Designing an antibody Fv against a Streptomyces IPT/TIG domain

A proline sits in a loop at one edge of our site, beside strands that display alanine, threonine, valine and isoleucine. The target is an IPT/TIG domain-containing protein from an unclassified Streptomyces, possibly just one domain of it.

Target sequence: MPASHPAGDARDTPCSHGTRTTHGPTHHYTYLAVPAVSSLNPSSGPALGGTAVTLTGSGLTYADEVRFGSVPVPFTAVSDTQIIAVAPAGVPGTVTVVVRTPAGTASGIPYQYVT

Starting Fv: VH: EVQLQQPGPVLVKPGASVRMSCKASGYDFTYSVMNWVKQSHGKSLEWIGIILPFNSVTKYNQKFKGKATLTVDTSSSTAYMELNSLTSEDSAVYYCTRYFYSYSYSGTLNYWGQGTSVTVSS VL: DVVLTQTPLSLPVNIGDQASISCKSTKSLPKYGGAAMLDWYLQKPGQSPQLLIYLVSKRASGVPDRFSGSGSGTDFTLKISRVEAEDLGVYYCFQSGPPSTFGSGTKLEIK

The predicted pose of the binder on its target:
């Protein structure tokens, strides 16, 4: 896991997408921590969707996409360690929940759709 | 049918606290995010914050940190907001409102309570 | 914080007129499915706000097709092709950041 870097709100700066925001000269990057998701709570819900799911992890402040399987969903980054996302409608079975930030993609957390 | 029931008008003195309720029915309260919104008389709407009843996780507008406290009672499907240290600037209508889920988007505020009018008067 | 500025603040119209309301944001808004997360609400006199438009241009259930939304980047517009009496009230744009913010409001009223 790469070391954490101090960062401002990357979505609010013109340099957040691999351009420069630095602790020193204006030409250096501010590095973002690589995202990780360690748990979902709840980890299951109705196939009709609508369940608010808390994603717990690290490096989540600047998340720009959350998906349940192939379906992107609206979400709220509560803190660097928590996202609230609402599960979309799906087919009974298991999907992988994915979070993307400018620093990379966290994946591999299962969510179970039940009947 | 989704309903959010809020109490009628309240009159309170400066410096006091008030706790208002939002009783929800017609949906899964525990797993749905509840929002609170302030509307000052003749003025724009201000988002106060959210609470997820399942785990009581909150996110506040920075303007309202220390002023508003959001809680829930999942057994009664009721959300609460407490406002402390009331001043005349807290006189407003306060709404609870729930995000609406559509097929691929859940960020809209399609279900609103009728609002609780708070008047702070000496 | 994102500031949403609406113009005009007051929009007097006759029934049957077209109406156009602008919402400008100080920052690009977060996107969902390629569309900015920008919504429009109507608050009729004595009522709670009600959703009209979400994701810039999608009409909420039961909203007549005389309402349309458009825009991209930081500039968004709500249009009413033929104003009816039930359309009167205050219109707000809304973005669901955190913090979520509402526009300054536009009062649609009869001349």
């Amino acid at each position: 896991m790469p070391a954490s870097h101090p960062a401002g709100d990357a979505r609010d700066t013109p340099c957040s997408h691999g351009t420069r925001t630095t602790h020193g000269p204006t030409h250096h990057y501010t590095y973002l921590a690589v995202p990780a998701v360690s748990s979902l709570n709840p980890s299951s819900g109705p196939a009709l969707g609508g369940t608010a799911v808390t994603l717990t992890g690290s490096g989540l402040t600047y998340a720009d996409e959350v998906r349940f399987g192939s379906v992107p969903v609206p979400f709220t980054a509560v803190s660097d360690t928590q996202i609230i996302a609402v599960a979309p409608a799906g087919v009974p079975g298991t999907v992988t929940v994915v979070v993307r930030t400018p620093a990379g993609t966290a994946s591999g957390i299962p969510y179970q759709y039940v009947t | 049918e989704v309903q959010l029931q809020q109490p009628g008008p309240v009159l309170v003195k400066p410096g006091a606290s008030v706790r208002m309720s939002c009783k929800a029915s017609g949906y899964d309260f525990t797993y749905s995010v509840m929002n609170w919104v302030k509307q000052s008389h003749g003025k724009s709407l201000e988002w106060i914050g959210i609470i997820l009843p399942f785990n009581s996780v909150t996110k506040y507008n920075q303007k309202f940190k220390g002023k508003a406290t959001l809680t829930v009672d999942t057994s009664s499907s009721t959300a609460y907001m407490e406002l402390n240290s009331l001043t005349s600037e807290d006189s407003a209508v306060y709404y609870c409102t729930r995000y609406f889920y559509s097929y691929s988007y859940s960020g809209t505020l399609n279900y609103w309570g009728q609002g609780t009018s708070v008047t702070v008067s000496s | 914080d994102v500031v949403l500025t609406q113009t005009p603040l007051s929009l007097p119209v006759n029934i049957g007129d077209q109406a156009s309301i602008s919402c400008k944001s100080t920052k690009s808004l977060p996107k969902y499915g390629g569309a900015a997360m920008l919504d429009w609400y109507l608050q009729k006199p004595g009522q709670s706000p009600q959703l009209l438009i979400y994701l810039v241009s999608k009409r909420a259930s039961g909203v007549p097709d005389r309402f349309s939304g458009s825009g991209s980047g930081t500039d968004f517009t709500l249009k009413i092709s033929r104003v009816e009496a039930e359309d009167l009230g205050v219109y707000y744009c809304f973005q669901s950041g955190p913090p979520s913010t509402f526009g300054s409001g536009t009062k649609l009223e009869i001349k």

Every structure and binding outcome here is computed, not measured. Numbering runs sequentially along each chain rather than by an antibody scheme, and residues with no heavy-chain or light-chain label are the target's.

That proline, Pro74, starts out against light-chain Tyr32 and light-chain Met37. Heavy-chain Tyr31 rests on Pro42 and Thr51, while the antibody's CDR-H2 loop reaches across the strands from Asn41 to Val78. Each step changes the working design, the best so far, and is judged against it.

1. After heavy-chain F54N/F100A and light-chain P98N, does predicted binding go down? No, it rises greatly, and this becomes the working design. Heavy-chain Phe54 merely leaned on Asn41, whereas asparagine hydrogen-bonds to it, a natural pairing of amides. Heavy-chain position 100 has no lasting contact before or after, and light-chain position 98 stops grazing Thr76 and Ala77. The Fv shifts, bringing heavy-chain Tyr101 onto Gly49 and Val86 and drawing light-chain Tyr32 off Pro72. The changes came together, so none can claim the gain alone.

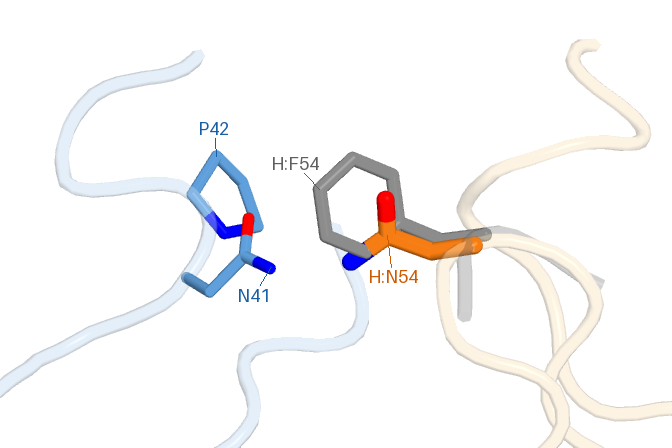
Heavy-chain F54N, with the old side chain in gray, the new one in orange, and target Asn41 and Pro42 in blue. Each close-up shows one of several predicted models, with close polar atoms joined by dashes; the description keeps to bonds found in a majority of the models.

2. Can heavy-chain N54K/K59R with light-chain Y32F out-bind the working design? No, it is predicted to fall far short, and we drop it. Heavy-chain Asn54 hydrogen-bonded to Asn41, heavy-chain Lys59 to the backbone of Ala77 and Val78, and light-chain Tyr32 lay on Val73 and Pro74. The variant cannot be placed reliably, so we can only suspect that the longer side chains fit those hydrogen bonds poorly.

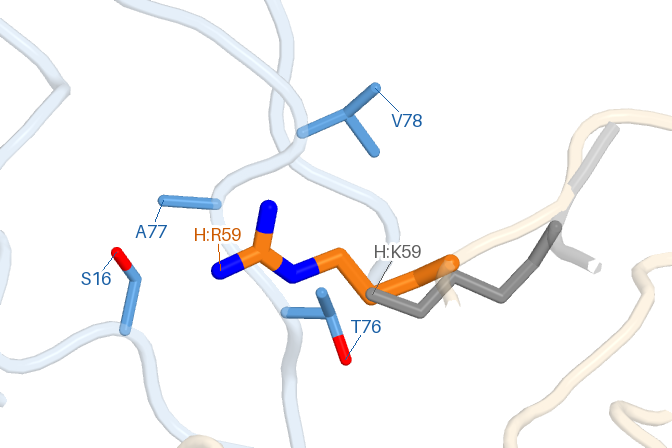
Heavy-chain K59R, with target Thr76, Ala77 and Val78.

3. We need a binder at least as good as the working design: does heavy-chain Y31R/S106N with light-chain Y32W clear that bar? No, its predicted binding is far weaker. Heavy-chain Tyr31 covered Pro42 and Thr51 and bonded backbone to backbone with Ala52, heavy-chain Ser106 touched Val86, and light-chain Tyr32 met Val73 and Pro74. No trustworthy arrangement emerges afterward. Trading a ring for a charge over an uncharged patch may hurt, but either of the other changes could too.

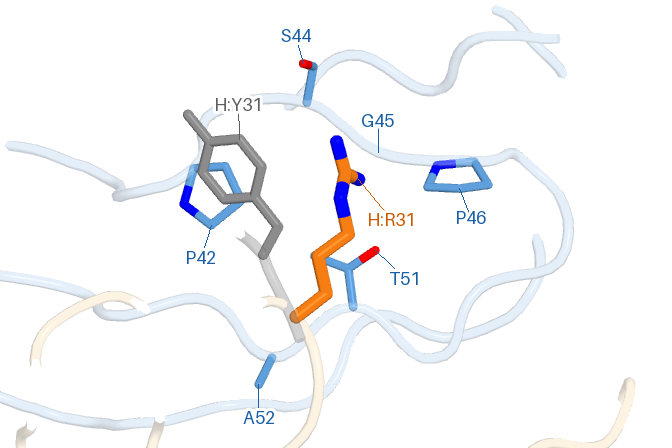
Heavy-chain Y31R, with target residues including Pro42, Thr51 and Ala52.

4. Does heavy-chain L52F/S104I lower predicted binding? Yes, sharply. Heavy-chain Leu52 sat against Ala52 and Ile84, an aliphatic side chain on an aliphatic patch, while heavy-chain Ser104 had no stable partner. Perhaps a rigid ring is too bulky for that patch, though the variant's position is uncertain and the new isoleucine may share the blame.

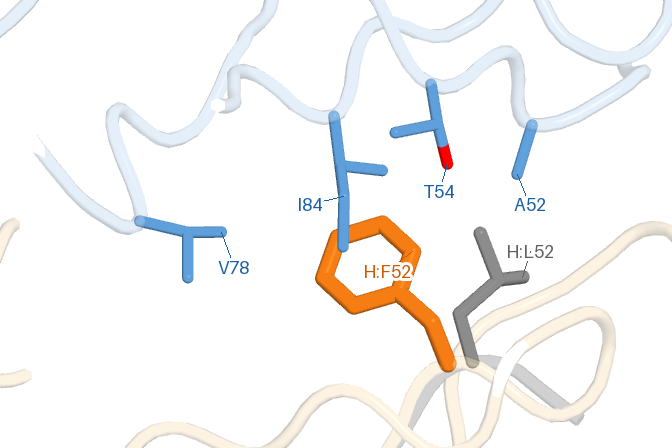
Heavy-chain L52F, laid onto the earlier design's pose, with target Ala52, Thr54, Val78 and Ile84.

5. Can heavy-chain I50L/N54R beat the working design? No, its computed binding falls far below. Heavy-chain Ile50 only brushed Thr76 and Ile84, and heavy-chain Asn54 held the hydrogen bond to Asn41; the new contacts cannot be read with confidence. Both variants with a long, positive side chain at heavy-chain position 54 have fared badly, which suggests a mismatch, although neither tests it alone.

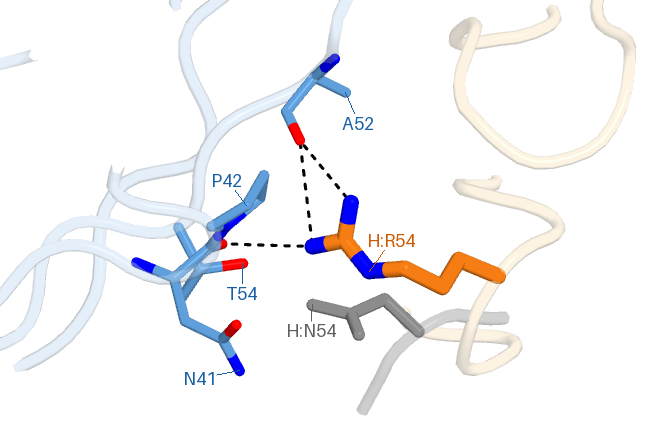
Heavy-chain N54R, with target Asn41, Pro42, Ala52 and Thr54.

6. Does heavy-chain Y101R at least match the working design? No, it is predicted to fall short. The tyrosine spread over Gly49, Gly50, Val86 and Pro88 and hydrogen-bonded to the backbone of Ala89. Arginine offers only a hydrogen bond to the backbone of Gly49. As the Fv moves, heavy-chain Ser106 leaves Val86, and light-chain Asn98 picks up Thr76 and the backbone of Ala77. Glycines leave a surface open to a flat ring, and the new contacts apparently cannot replace that fit.

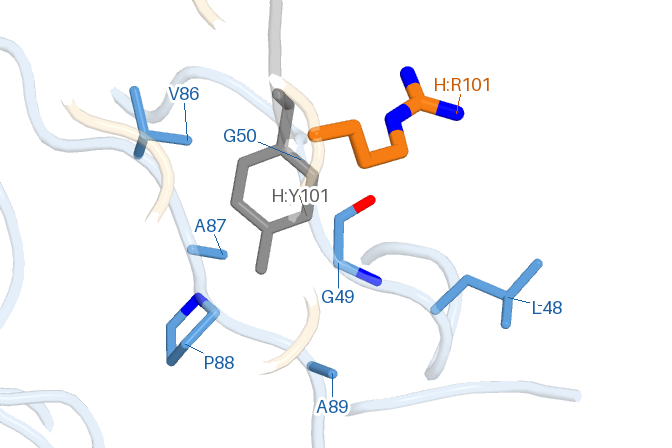
Heavy-chain Y101R, with target residues including Gly49, Gly50, Val86, Pro88 and Ala89.

7. After heavy-chain N55D, does predicted binding go down? No, it goes up, and we carry the change forward. Both side chains hydrogen-bond to Thr54, but a carboxylate may be the stronger acceptor for a threonine hydroxyl. The accompanying shift could also matter: heavy-chain Val57 reaches Gln82 and light-chain Tyr32 regains Pro72, while heavy-chain Tyr101 loses its bond to Ala89.

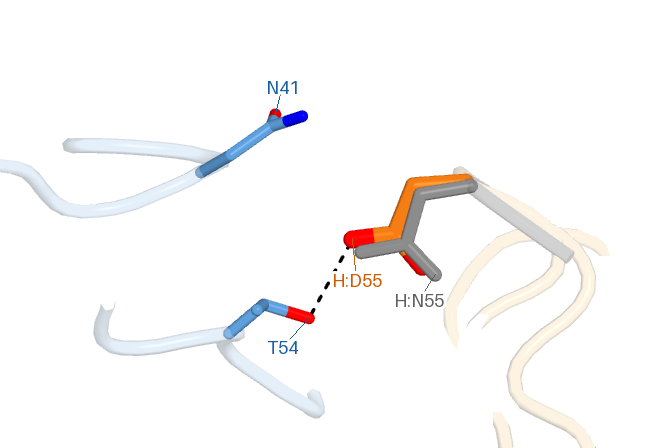
Heavy-chain N55D, with target Asn41 and Thr54.

8. Can heavy-chain Y31V with light-chain N98F out-bind the working design? No, it trails by a wide margin in the prediction. Heavy-chain Tyr31 lay across Pro42 and Thr51, and light-chain Asn98 skimmed Thr76 and Ala77. Valine may be too short to cover the first patch, or phenylalanine may crowd the second. Without a dependable structure of the complex, we cannot choose.

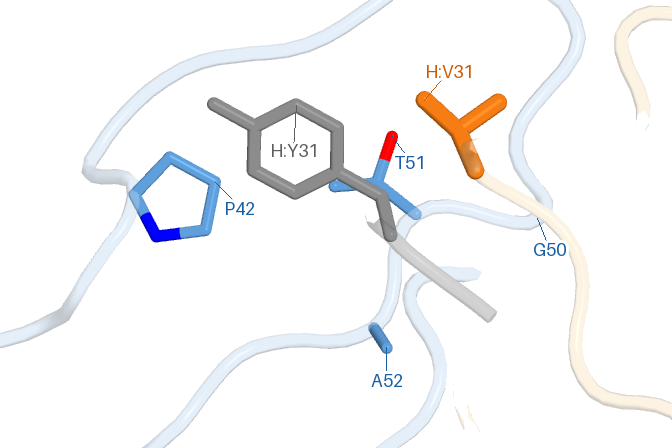
Heavy-chain Y31V, with target Pro42, Gly50, Thr51 and Ala52.

9. Does heavy-chain G107T with light-chain Y32F reach the bar set by the working design? Yes, it is predicted to surpass it, and both changes stay. Heavy-chain Gly107 had no lasting contact, but threonine supplies a side chain that rests on Pro74. The light-chain ring, most recently on Pro72 and Val73, now meets Pro74 as well, and the Fv shifts so that heavy-chain Ile50 leaves Thr76. Fuller burial of the nonpolar Pro74 is a plausible reason for the gain.

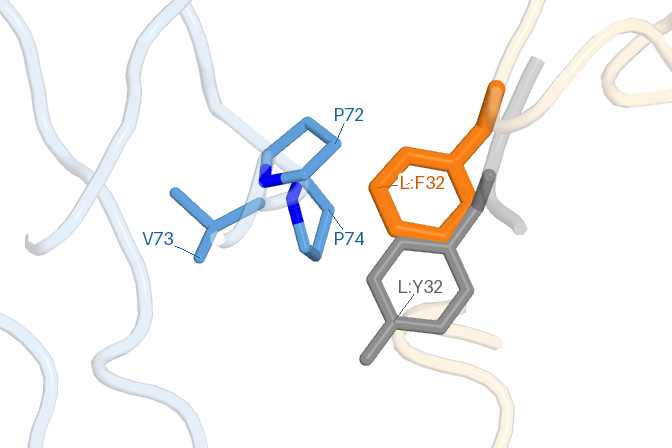
Light-chain Y32F, with target Pro72, Val73 and Pro74.

10. Does predicted binding drop after light-chain F32Y? No, it stays about level, and the working design keeps phenylalanine. Either ring covers Pro72, Val73 and Pro74, despite some movement of the Fv. The hydroxyl seems to matter little, which points to heavy-chain G107T as the source of the previous step's gain.

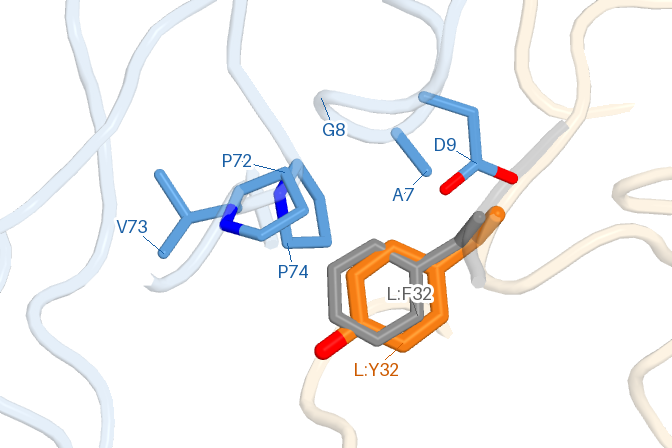
Light-chain F32Y, with target residues including Pro72, Val73 and Pro74.

11. Can heavy-chain N110D with light-chain F32Y outdo the working design? No, its modelled binding is weaker. The Fv shifts, and the light-chain ring keeps Val73 and Pro74 but loses Pro72. Since that ring change was neutral alone, the aspartate is the likelier cause. Heavy-chain position 110 has no steady hold on the target in either form, so any effect is presumably indirect.

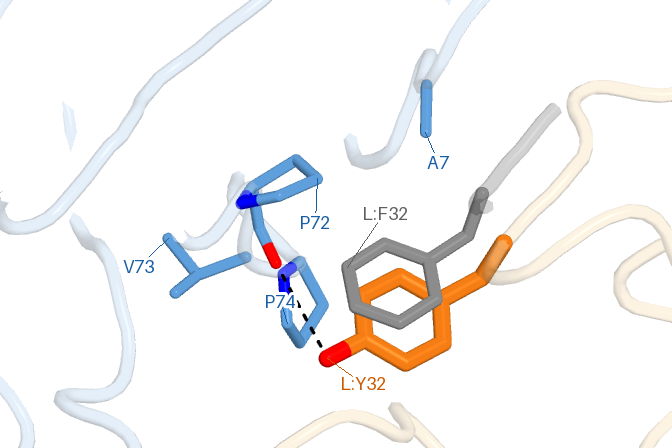
Light-chain F32Y, with target Ala7, Pro72, Val73 and Pro74.

12. Is light-chain P30V at least as good as the working design? No, it is expected to bind less well. The proline had no regular contact, and valine only grazes the target's Arg100. Yet the Fv repositions: heavy-chain Ile50 and heavy-chain Lys59 gain Thr76, and heavy-chain Tyr99 gains Pro74. Meanwhile heavy-chain Tyr31 leaves Pro42 and Thr51, and heavy-chain Asn54 loses its bond to Asn41. Proline's rigidity may help shape CDR-L1 and thereby seat the whole antibody.

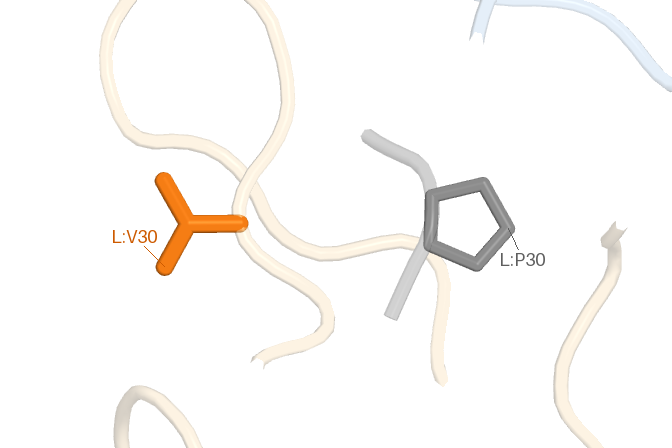
Light-chain P30V, with the old binder laid onto the new pose and no target residue near enough to draw.

13. After heavy-chain D28T, does predicted binding go down? Yes, it does. Neither side chain engages the target consistently, so the contacts do not explain this loss.

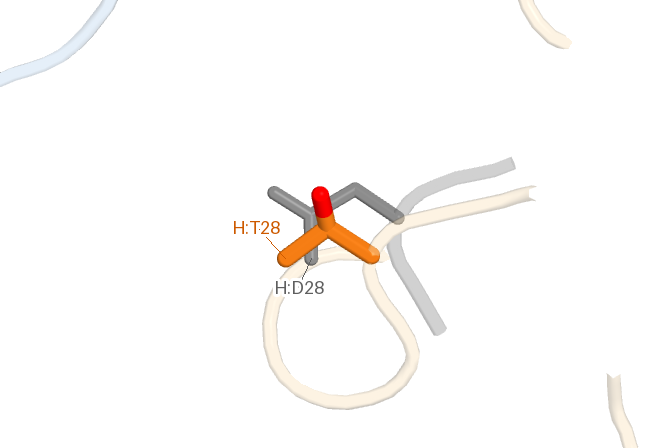
Heavy-chain D28T, with no target residue near enough to draw.

14. Can heavy-chain V33I with light-chain F32Y out-bind the working design? No, the prediction is roughly a tie, so neither change is kept. Isoleucine settles against Ala52 and Ile84, which valine scarcely reached, and heavy-chain Ile50 regains Thr76. The light-chain ring, however, retains only Pro74. The added packing may simply offset what is lost.

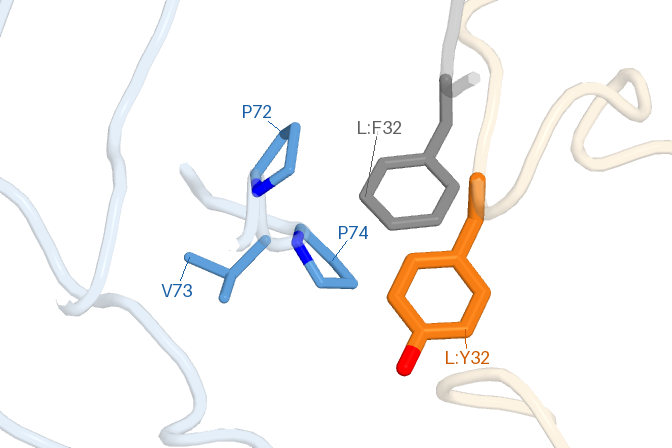
Light-chain F32Y, with target Pro72, Val73 and Pro74.

The best design is the one from step 9, carrying heavy-chain F54N/N55D/F100A/G107T and light-chain Y32F/P98N. It is predicted to bind far better than the starting Fv, through a confidently modelled interface.

Final Fv: VH: EVQLQQPGPVLVKPGASVRMSCKASGYDFTYSVMNWVKQSHGKSLEWIGIILPNDSVTKYNQKFKGKATLTVDTSSSTAYMELNSLTSEDSAVYYCTRYAYSYSYSTTLNYWGQGTSVTVSS VL: DVVLTQTPLSLPVNIGDQASISCKSTKSLPKFGGAAMLDWYLQKPGQSPQLLIYLVSKRASGVPDRFSGSGSGTDFTLKISRVEAEDLGVYYCFQSGNPSTFGSGTKLEIK

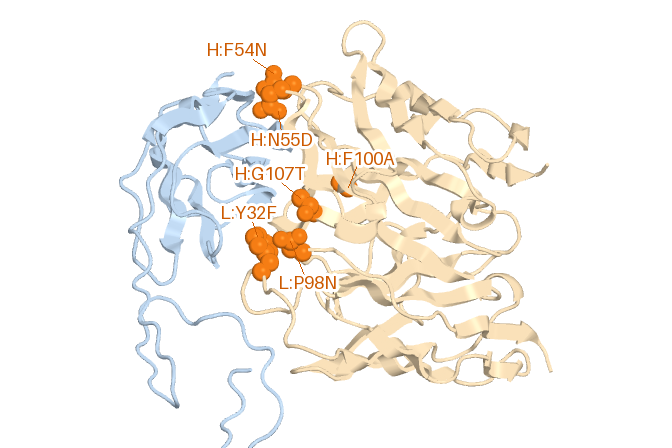
The final complex, with the target in pale blue, the binder in pale orange, and side chains that differ from the start as orange spheres.

So what does this target want? The predictions favor aromatic rings on its proline and glycine patches: heavy-chain Tyr31 on Pro42 and Thr51, heavy-chain Tyr101 on Gly50 and Val86, and phenylalanine or tyrosine at light-chain position 32 along Pro72 to Pro74. Heavy-chain Tyr105 and heavy-chain Thr107 add cover for Pro74. Over the nonpolar strands, the favored design keeps aliphatic heavy-chain Leu52 and heavy-chain Val57, with heavy-chain Lys59 bonding to the backbone of Val78. The polar spots take short hydrogen-bonding partners, heavy-chain Asn54 for Asn41 and heavy-chain Asp55 for Thr54.

The predictions disfavor arginine at heavy-chain position 101. Less certainly, because the changes came in groups, they disfavor long positive side chains at heavy-chain position 54, a ring at heavy-chain position 52, and loss of the ring at heavy-chain position 31. They also favor keeping light-chain Pro30, heavy-chain Asp28 and probably heavy-chain Asn110, even though none of these holds the target directly.